# Fitting an antibody to a charged surface on a DXP reductoisomerase C-terminal domain-containing protein

This site mixes acidic and basic side chains with aromatic rings, spread over helices and loops. A binder must cover the nonpolar patches while giving each charge or polar group it buries a partner to replace water. Our target is a DXP reductoisomerase C-terminal domain-containing protein, possibly just one domain of it, and our binder is an antibody Fv. All structures and binding effects here are model predictions, and experiments might show otherwise.

Target: MRLAKEAGSSGCCLPAVYNAANEECVAAFVAGRLPFLGMVETLERVLDEAPDFDEPGTVEDVLAAETWARSHAQRIIGEGA

Starting Fv: VH: DVQLQESGPSLVKPSQTLSLTCSVTGDSVGERGWSWIRKFPGNRLEYMGYVNVDGTTNYNPSLKSRISITRDTSKNQYYLDLNSVTTEDTATYYCANKLLYYWGQGTLVTVSA VL: DIVLTQSPATLSVTPGNSVSLSCRASQSVQYDLHWYQQKSHESPRLLIKYVTVRNSGIPSRFRGRGRGTRFRLSINSVETEDFGMYFCQQSGRDPYTFGGGTKLEIK

The two are predicted to dock like this:
């Protein structure tokens, strides 16, 4: 997947963003609140709308990116993908 | 090409309820979160509240006892009710999606005796 | 409520020059900060979402940066259609709040 390749480049938090958002999508899917295609659309939108995070210098930087990703996935699911 | 259009009275008397309708085209009201925003004279914007896809609401605490946001999916509309208005509620009212990507044109509501 | 303080209140600029608008939050909003433009008699227009992400159709001369409590919107080589009001808005904590605005005007 192109998204995983981009996450491996130049100091951005994209792997953490992807994983955190995916966990929210899976939870919503299992709960019946989000269809499977909605999961894909939500993940694409989270990655497309992710800010340019500073390079991770600490665990706190990665956790901030994960927190944002979870919150944004929940917003998209609640707003409708 | 989602489009939002506010409708309702342009003049409301103090102590009455301000009721506005947002008509939505190009999207389904039941599948999105929706919000109301107002702009006071002097360019101050206030996020009034929103309704989520699941029907739950979140209101600005400054308005919580007076505001209600509801939906009618069969008409593809959602609504603002603001009770007990005063002249300080004079503003341009906008409907928008919850995250404010799409906005209506706005409607000026004047509260005056 | 999180207070967003925009400065300056008014920026006068000659087209072709670049400007930077400031937005400061009273508490951290992390990356949940957005920028809107509003011209006279129009609805607000989303420019930048989540600090750095240009909305669809927004020219690349608009750039955002910041994190936490301090944010900036830069407009490189201002064009005549850029004049109007600019607002920051946060969605990091309910209720969502707006800044007081910066007026960008021709000078």
């Amino acid at each position: 997947m192109r998204l995983a390749k981009e996450a491996g480049s130049s100091g951005c938090c994209l792997p953490a963003v992807y994983n955190a958002a995916n966990e929210e999508c899976v939870a919503a899917f299992v709960a019946g609140r989000l269809p499977f295609l909605g999961m894909v659309e939500t993940l694409e939108r989270v990655l497309d709308e992710a800010p340019d995070f500073d390079e991770p210098g600490t665990v706190e930087d990665v956790l901030a990116a994960e927190t944002w990703a979870r919150s944004h996935a929940q917003r998209i699911i609640g707003e409708g993908a | 090409d989602v489009q939002l259009q506010e409708s309702g009275p342009s003049l409301v008397k103090p102590s009455q309820t301000l009721s506005l309708t947002c008509s939505v085209t190009g999207d389904s009201v039941g599948e999105r979160g929706w919000s109301w925003i107002r702009k006071f004279p002097g360019n101050r914007l206030e996020y009034m509240g929103y309704v989520n896809v699941d029907g739950t609401t979140n209101y600005n605490p400054s308005l919580k006892s007076r505001i209600s946001i509801t939906r009618d999916t069969s008409k593809n509309q959602y609504y603002l009710d603001l009770n007990s208005v005063t002249t300080e509620d004079t503003a341009t009212y906008y409907c928008a999606n919850k995250l404010l990507y799409y906005w209506g044109q706005g409607t000026l509501v004047t509260v005056s005796a | 409520d999180i207070v967003l303080t925009q400065s300056p209140a008014t920026l006068s600029v000659t087209p072709g020059n670049s400007v930077s608008l400031s937005c400061r939050a009273s508490q951290s909003v992390q990356y949940d900060l957005h920028w809107y433009q509003q011209k006279s008699h129009e609805s607000p227009r989303l420019l930048i979402k989540y600090v750095t992400v240009r909305n669809s159709g927004i020219p690349s001369r608009f750039r955002g940066r910041g994190r936490g409590t301090r944010f900036r919107l830069s407009i490189n080589s201002v064009e005549t259609e850029d004049f109007g009001m600019y607002f920051c808005q946060q969605s990091g904590r309910d209720p969502y709040t707006f800044g007081g605005g910066t007026k960008l005007e021709i000078k």

Numbering runs sequentially along each chain rather than following an antibody scheme. Binder residues are marked VH or VL, and unmarked residues belong to the target. Each design is built on, and compared with, the best so far, called the parent.

## Design 1: VH glutamate 31 to asparagine and leucine 99 to phenylalanine; VL tyrosine 31 to aspartate and serine 91 to aspartate

VH Leu99 rests against Arg75 and Glu79, and VL Tyr31 against Pro51 and Phe53. VH Glu31 and VL Ser91 only graze the target. With these substitutions in place, predicted binding is much weaker than the parent's. No reliable pose emerges. Putting an acid against a nonpolar patch may contribute, but the four effects cannot be separated.

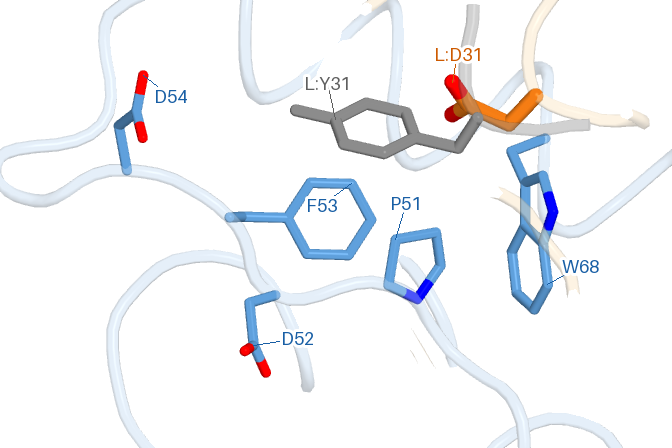
VL tyrosine 31 to aspartate near Pro51 and Phe53, with the old side chain gray, the new one orange and target residues blue. Dashes in these pictures mark polar contacts in a single prediction; the description keeps to bonds found in a majority of the models.

## Design 2: VH asparagine 52 to isoleucine; VL aspartate 32 to serine, lysine 49 to arginine and threonine 52 to serine

VL Asp32 hydrogen-bonds to Trp68 and forms a salt bridge with Arg75. VL Lys49 pairs with Glu49, VL Thr52 bonds to the Asp52 backbone, and VH Asn52 brushes Gly78. Once these substitutions are introduced, the modelled interaction weakens sharply. The binding geometry is unresolved, though leaving Arg75 without an acidic partner is one plausible cost.

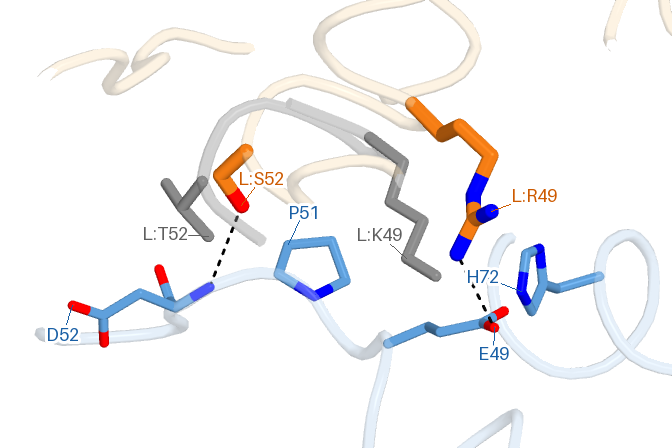
VL threonine 52 to serine and lysine 49 to arginine, near Glu49 and Asp52.

## Design 3: VH leucine 99 to tryptophan

This CDR-H3 leucine lies against Arg75 and Glu79. If we introduce tryptophan, we see looser predicted binding. The model cannot place the complex with confidence, so perhaps the large indole fits poorly among this parent's side chains.

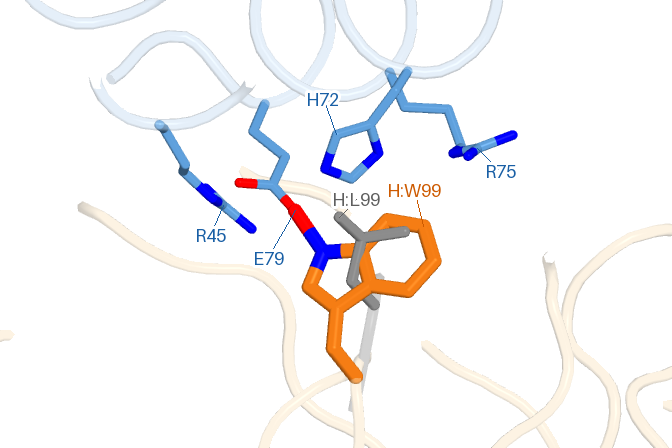
VH leucine 99 to tryptophan, with Arg45, His72, Arg75 and Glu79.

## Design 4: VH valine 53 to asparagine and tyrosine 101 to phenylalanine; VL tyrosine 31 to methionine and valine 53 to phenylalanine

VH Val53 makes a backbone hydrogen bond with Gly78, and VH Tyr101 bonds to Glu49. VL Val53 also touches Glu49, while VL Tyr31 covers Pro51 and Phe53. If the binder undergoes these changes, its complex is expected to form far less readily. There is no dependable pose, but Glu49 may suffer from losing a hydroxyl partner and gaining a bulky neighbor.

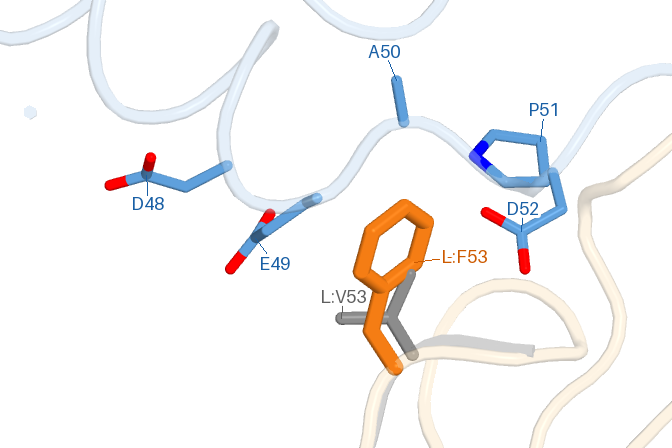
VL valine 53 to phenylalanine, overlaid on the parent's pose near Glu49 and Ala50.

## Design 5: VH leucine 99 to phenylalanine; VL tyrosine 31 to phenylalanine, aspartate 32 to alanine and tyrosine 50 to arginine

VL Tyr50 sits among Glu49, Pro51, Trp68 and His72, hydrogen-bonding to the histidine. VL Tyr31 covers Pro51 and Phe53, while VL Asp32 and VH Leu99 meet Arg75. With all four replaced, computed binding is far weaker. No convincing complex appears. Removing an acid and adding a base near Arg75 could be unfavorable.

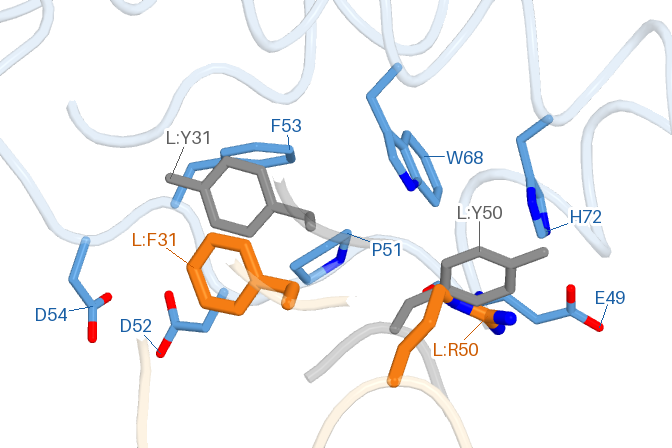
VL tyrosine 50 to arginine and tyrosine 31 to phenylalanine, near Pro51, Phe53, Trp68 and His72.

## Design 6: VL aspartate 32 to glutamate

This CDR-L1 aspartate engages both Trp68 and Arg75. Once it is lengthened to glutamate, the predicted interaction weakens. The pose becomes uncertain. Since the charge is unchanged, the extra methylene probably misplaces the carboxylate.

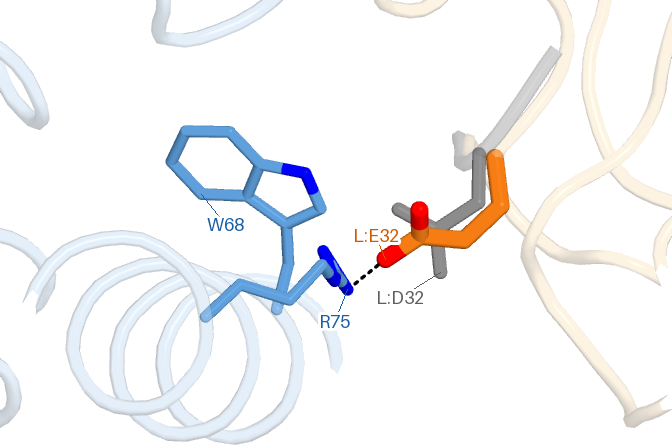
VL aspartate 32 to glutamate, beside Trp68 and Arg75.

## Design 7: VH tyrosine 101 to histidine; VL tyrosine 31 to alanine, threonine 52 to tryptophan and serine 91 to threonine

VH Tyr101 bonds to Glu49 and VL Thr52 to the Asp52 backbone. VL Tyr31 lies on Pro51 and Phe53, and VL Ser91 skims Arg75. If we introduce this set, we see much looser modelled binding. Without a trustworthy pose, we can only suspect lost packing and crowding along the target's loop.

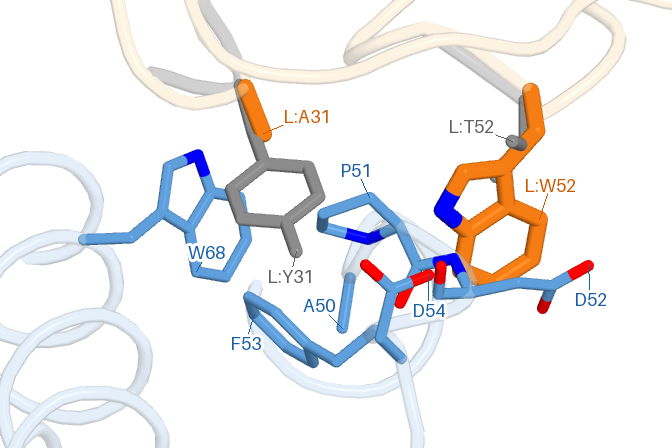
VL tyrosine 31 to alanine and threonine 52 to tryptophan, overlaid on the parent's pose near Pro51, Asp52 and Phe53.

## Design 8: VH lysine 98 to tyrosine

This CDR-H3 lysine scarcely reaches Glu79. If the binder undergoes the substitution, its complex is predicted to form about as readily as before. The tyrosine lies against Arg75 and Glu79. Arg75 gains hydrogen bonds from VL Ser91 and VL Tyr96 but loses its salt bridge to VL Asp32, so gains and losses may cancel. The parent stays.

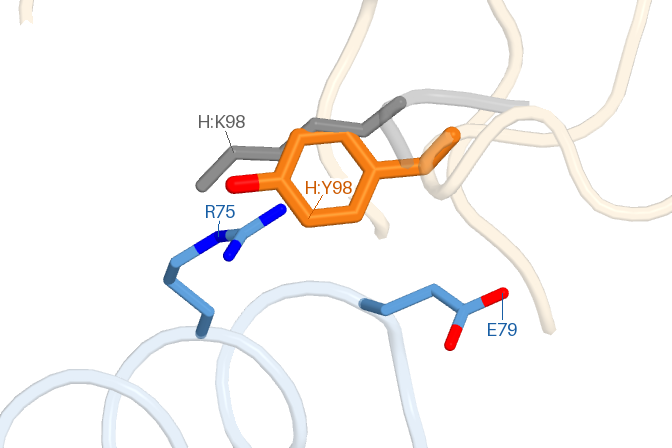
VH lysine 98 to tyrosine, beside Arg75 and Glu79.

## Design 9: VH glutamate 31 to tyrosine, arginine 32 to serine and leucine 99 to lysine; VL tyrosine 96 to glutamine

VH Arg32 bonds to the Gly80 backbone, and VH Leu99 contacts Arg75 and Glu79. VH Glu31 and VL Tyr96 make only glancing contact. With these substitutions in place, predicted binding is weaker. No firm pose explains it, though a lysine near Arg75 could be repelled.

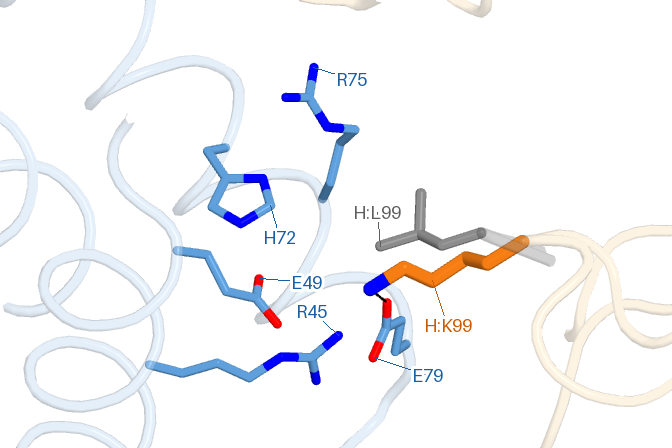
VH leucine 99 to lysine, with Arg45, Glu49, Arg75 and Glu79.

## Design 10: VL tyrosine 50 to arginine

Here the CDR-L2 ring that touches Glu49, Pro51, Trp68 and His72 is replaced by itself. Once arginine is introduced, the computed interaction weakens greatly. The model finds no credible pose. A flexible, charged chain probably suits this ring-lined spot poorly, and this substitution could suffice to explain design 5.

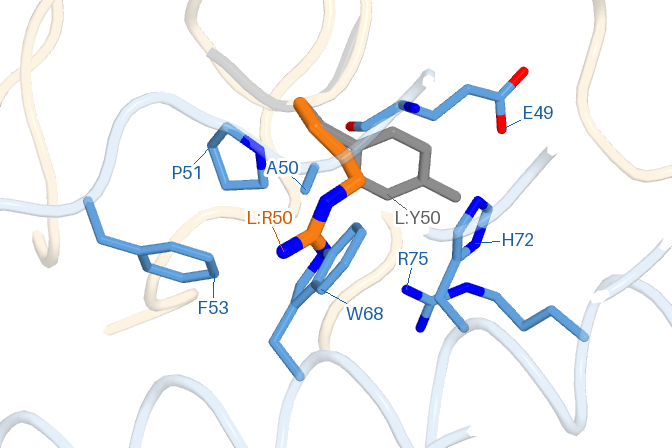
VL tyrosine 50 to arginine, overlaid on the parent's pose near Pro51, Trp68 and His72.

## Design 11: VL tyrosine 50 to glutamine

The same tyrosine offers both ring packing and a hydrogen bond to His72. If we introduce glutamine, we see looser predicted binding. The pose is again unsettled. Glutamine can hydrogen-bond, so the missing ring is the likelier loss.

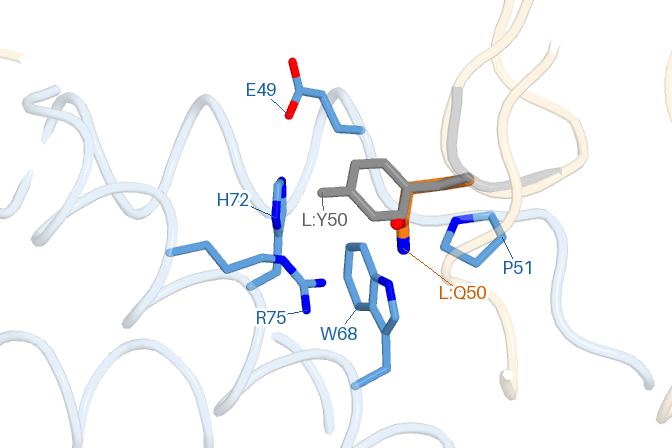
VL tyrosine 50 to glutamine, overlaid on the parent's pose near Pro51, Trp68 and His72.

## Design 12: VH asparagine 52 to tryptophan

This CDR-H2 asparagine only brushes Gly78. If the binder undergoes the change, its complex is expected to form about as readily as the parent's. Tryptophan settles against Gly78, while VL Asp32 loses its bond to Trp68. The position seems to have room for bulk without rewarding it, and the starting design remains the parent.

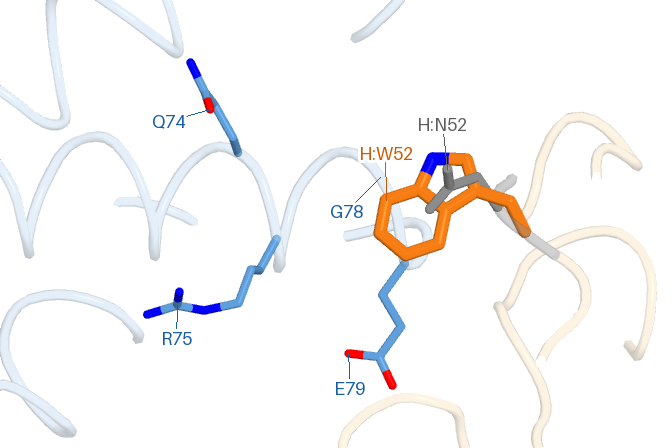
VH asparagine 52 to tryptophan, near Gly78 and Glu79.

## Design 13: VL tyrosine 50 to phenylalanine

This substitution keeps the ring and removes the hydroxyl that bonds to His72. With phenylalanine in place, predicted binding is much stronger. The ring retains Glu49, Pro51, Trp68 and His72 and also reaches Arg75, while VH Asn52 now rests on Gly78. Burying the hydroxyl may have cost more than its hydrogen bond returned. This design becomes the parent.

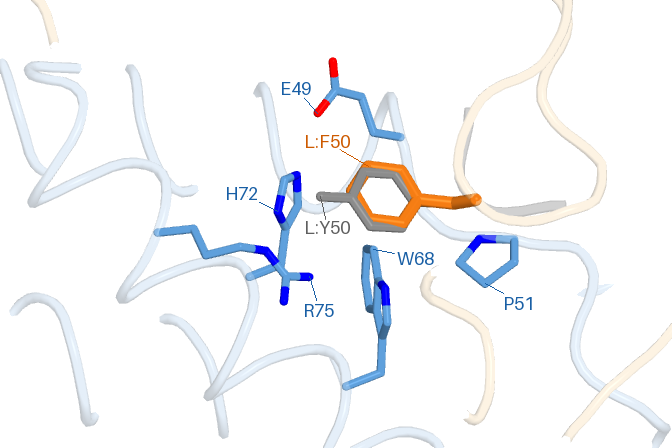
VL tyrosine 50 to phenylalanine, among Glu49, Pro51, Trp68, His72 and Arg75.

## Design 14: VL valine 53 to threonine

This CDR-L2 valine leans on Glu49. Once threonine is introduced, the modelled interaction strengthens greatly. Similar in shape, it keeps that contact and adds hydrogen bonds to the backbone of Glu49 and Ala50. These apparently outweigh the loss of backbone bonds from VH Gly33 to Glu79 and VH Val53 to Gly78. The new parent carries VL Phe50 and VL Thr53.

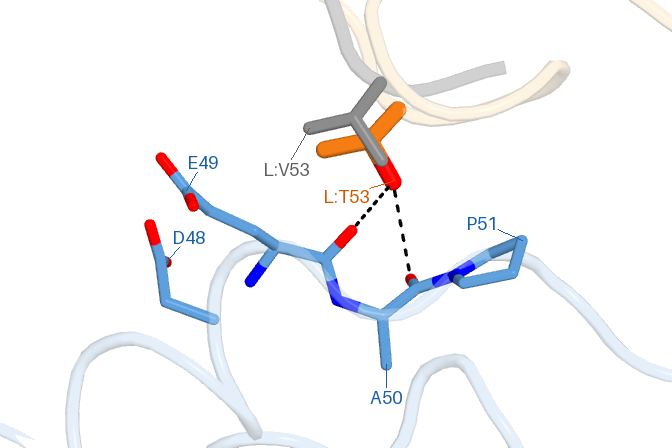
VL valine 53 to threonine, beside Glu49 and Ala50.

## Design 15: VH asparagine 52 to aspartate and lysine 98 to phenylalanine; VL phenylalanine 50 to tyrosine and threonine 53 to valine

In this parent, VH Asn52 touches Glu79 and VH Lys98 forms a salt bridge with it. VL Phe50 lies against Pro51 and Trp68, and VL Thr53 bonds to the target backbone. If we introduce these substitutions, we see far looser predicted binding.

VH Phe98 contacts Arg75, Gly78 and Glu79, VL Tyr50 bonds to His72 and Arg75, and the VH backbone bonds return. However, the threonine's bonds vanish, as do the salt bridges from VH Lys98 and VL Asp32. Reversing the two earlier gains probably explains much of the drop.

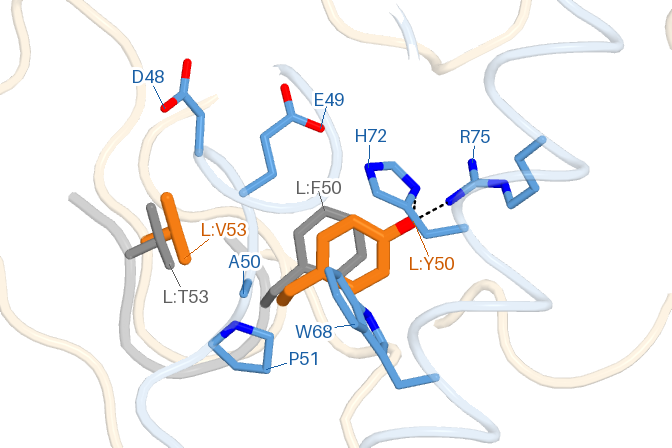
VL phenylalanine 50 to tyrosine and threonine 53 to valine, near Glu49, Ala50, Trp68 and His72.

## Design 16: VH lysine 98 to tyrosine

The substitution from design 8 now meets a lysine paired with Glu79. If the binder undergoes it, the complex is predicted to form less readily. Tyrosine merely rests on Glu79, which seems a poor exchange for a salt bridge. The same substitution can have different costs in different parents.

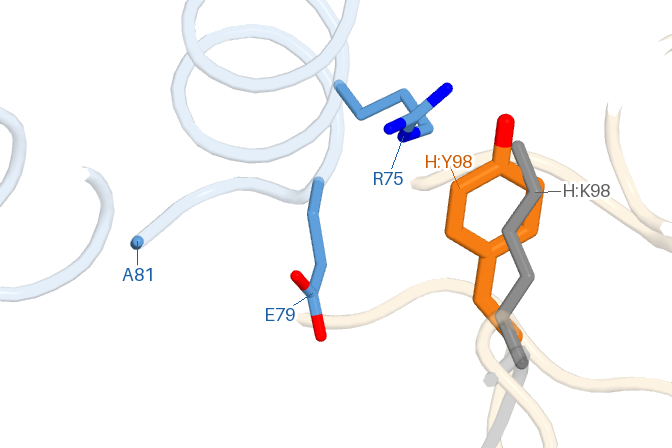
VH lysine 98 to tyrosine, with Arg75, Glu79 and Ala81.

## Design 17: VH glutamate 31 to tyrosine and arginine 32 to serine; VL tyrosine 31 to valine and threonine 52 to histidine

Both VH residues now just skim Gly80. VL Tyr31 still covers Pro51 and Phe53, and VL Thr52 bonds to the Asp52 backbone. With these substitutions in place, computed binding is much weaker. No reliable pose results. The VL changes are the likelier culprits, since those residues have more contact to lose.

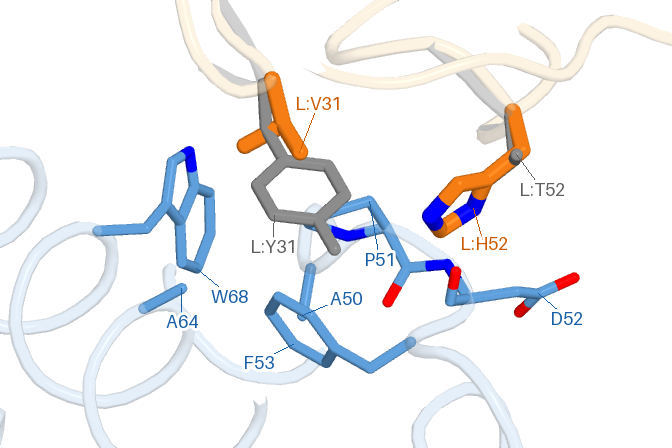
VL tyrosine 31 to valine and threonine 52 to histidine, overlaid on the parent's pose near Pro51, Asp52 and Phe53.

## Design 18: VH aspartate 54 to serine, lysine 98 to tyrosine and leucine 99 to tryptophan; VL serine 91 to glutamate

VH Asp54 has no lasting target contact, VH Lys98 pairs with Glu79, VH Leu99 now touches Ala81, and VL Ser91 grazes Arg75. Once these substitutions are introduced, the predicted interaction strengthens.

VH Trp99 spreads over Arg45, His72, Arg75 and Ile76 and bonds to the Gly80 backbone. VH Tyr98 lies against Arg75 and Glu79, hydrogen-bonding to the arginine, while VL Glu91 takes over the Arg75 salt bridge from VL Asp32. Glu79 gains hydrogen bonds from VH Tyr50 and VH Asn52, and VH Ser54 barely meets Gly78.

Neither aromatic substitution helped when tried alone, so the gain probably depends on context, with both target charges finding new partners. No single substitution can take the credit, and all four are kept.

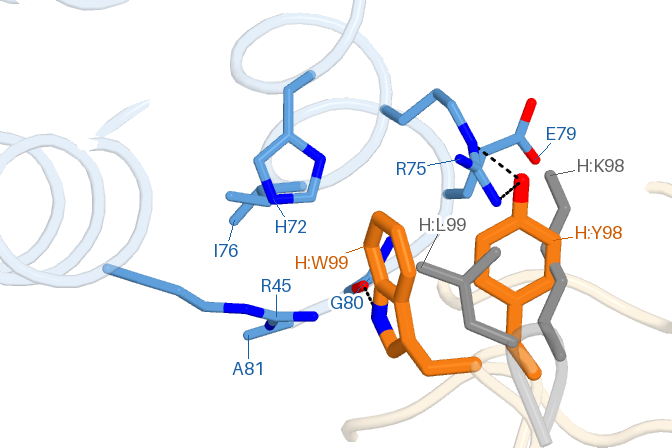
VH leucine 99 to tryptophan and lysine 98 to tyrosine, among Arg45, His72, Arg75, Ile76 and Glu79.

## What this target wants from a binder

Design 18 is the best overall, with a confidently modelled interface and much stronger predicted binding than the start. It combines VH Ser54, Tyr98 and Trp99 with VL Phe50, Thr53 and Glu91.

Final Fv: VH: DVQLQESGPSLVKPSQTLSLTCSVTGDSVGERGWSWIRKFPGNRLEYMGYVNVSGTTNYNPSLKSRISITRDTSKNQYYLDLNSVTTEDTATYYCANYWLYYWGQGTLVTVSA VL: DIVLTQSPATLSVTPGNSVSLSCRASQSVQYDLHWYQQKSHESPRLLIKFVTTRNSGIPSRFRGRGRGTRFRLSINSVETEDFGMYFCQQEGRDPYTFGGGTKLEIK

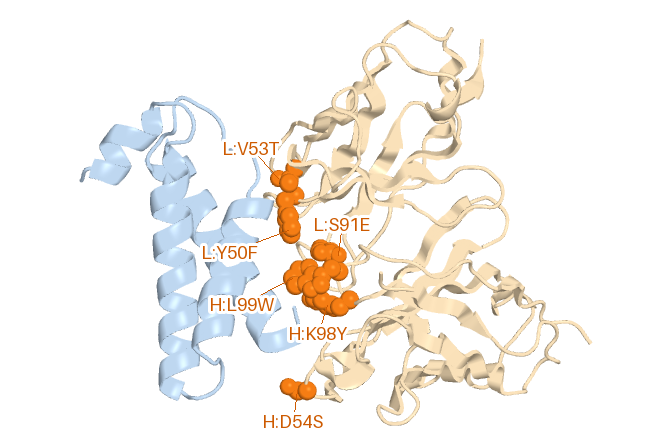
The final complex, with the target pale blue, the binder pale orange and the substituted side chains as orange spheres.

The predictions most clearly favor a nonpolar aromatic ring at VL 50, against Pro51, Trp68 and His72, and a small hydroxyl-bearing side chain at VL 53, facing the backbone of Glu49 and Ala50. They also favor aromatics at VH 98 and 99, but only as part of a combination in which an acid at VL 91 pairs with Arg75 and VH Tyr50 and VH Asn52 bond to Glu79.

Several original contacts persist: VL Tyr31 on Pro51 and Phe53, VL Thr52 on the Asp52 backbone, VL Lys49 and VH Tyr101 on Glu49, and VL Arg67 on Asp61. Keeping them looks prudent, although none was tested alone.

The predictions disfavor arginine or glutamine at VL 50, lengthening VL Asp32, and giving up a salt bridge to Arg75 or Glu79 without supplying that charge with another partner.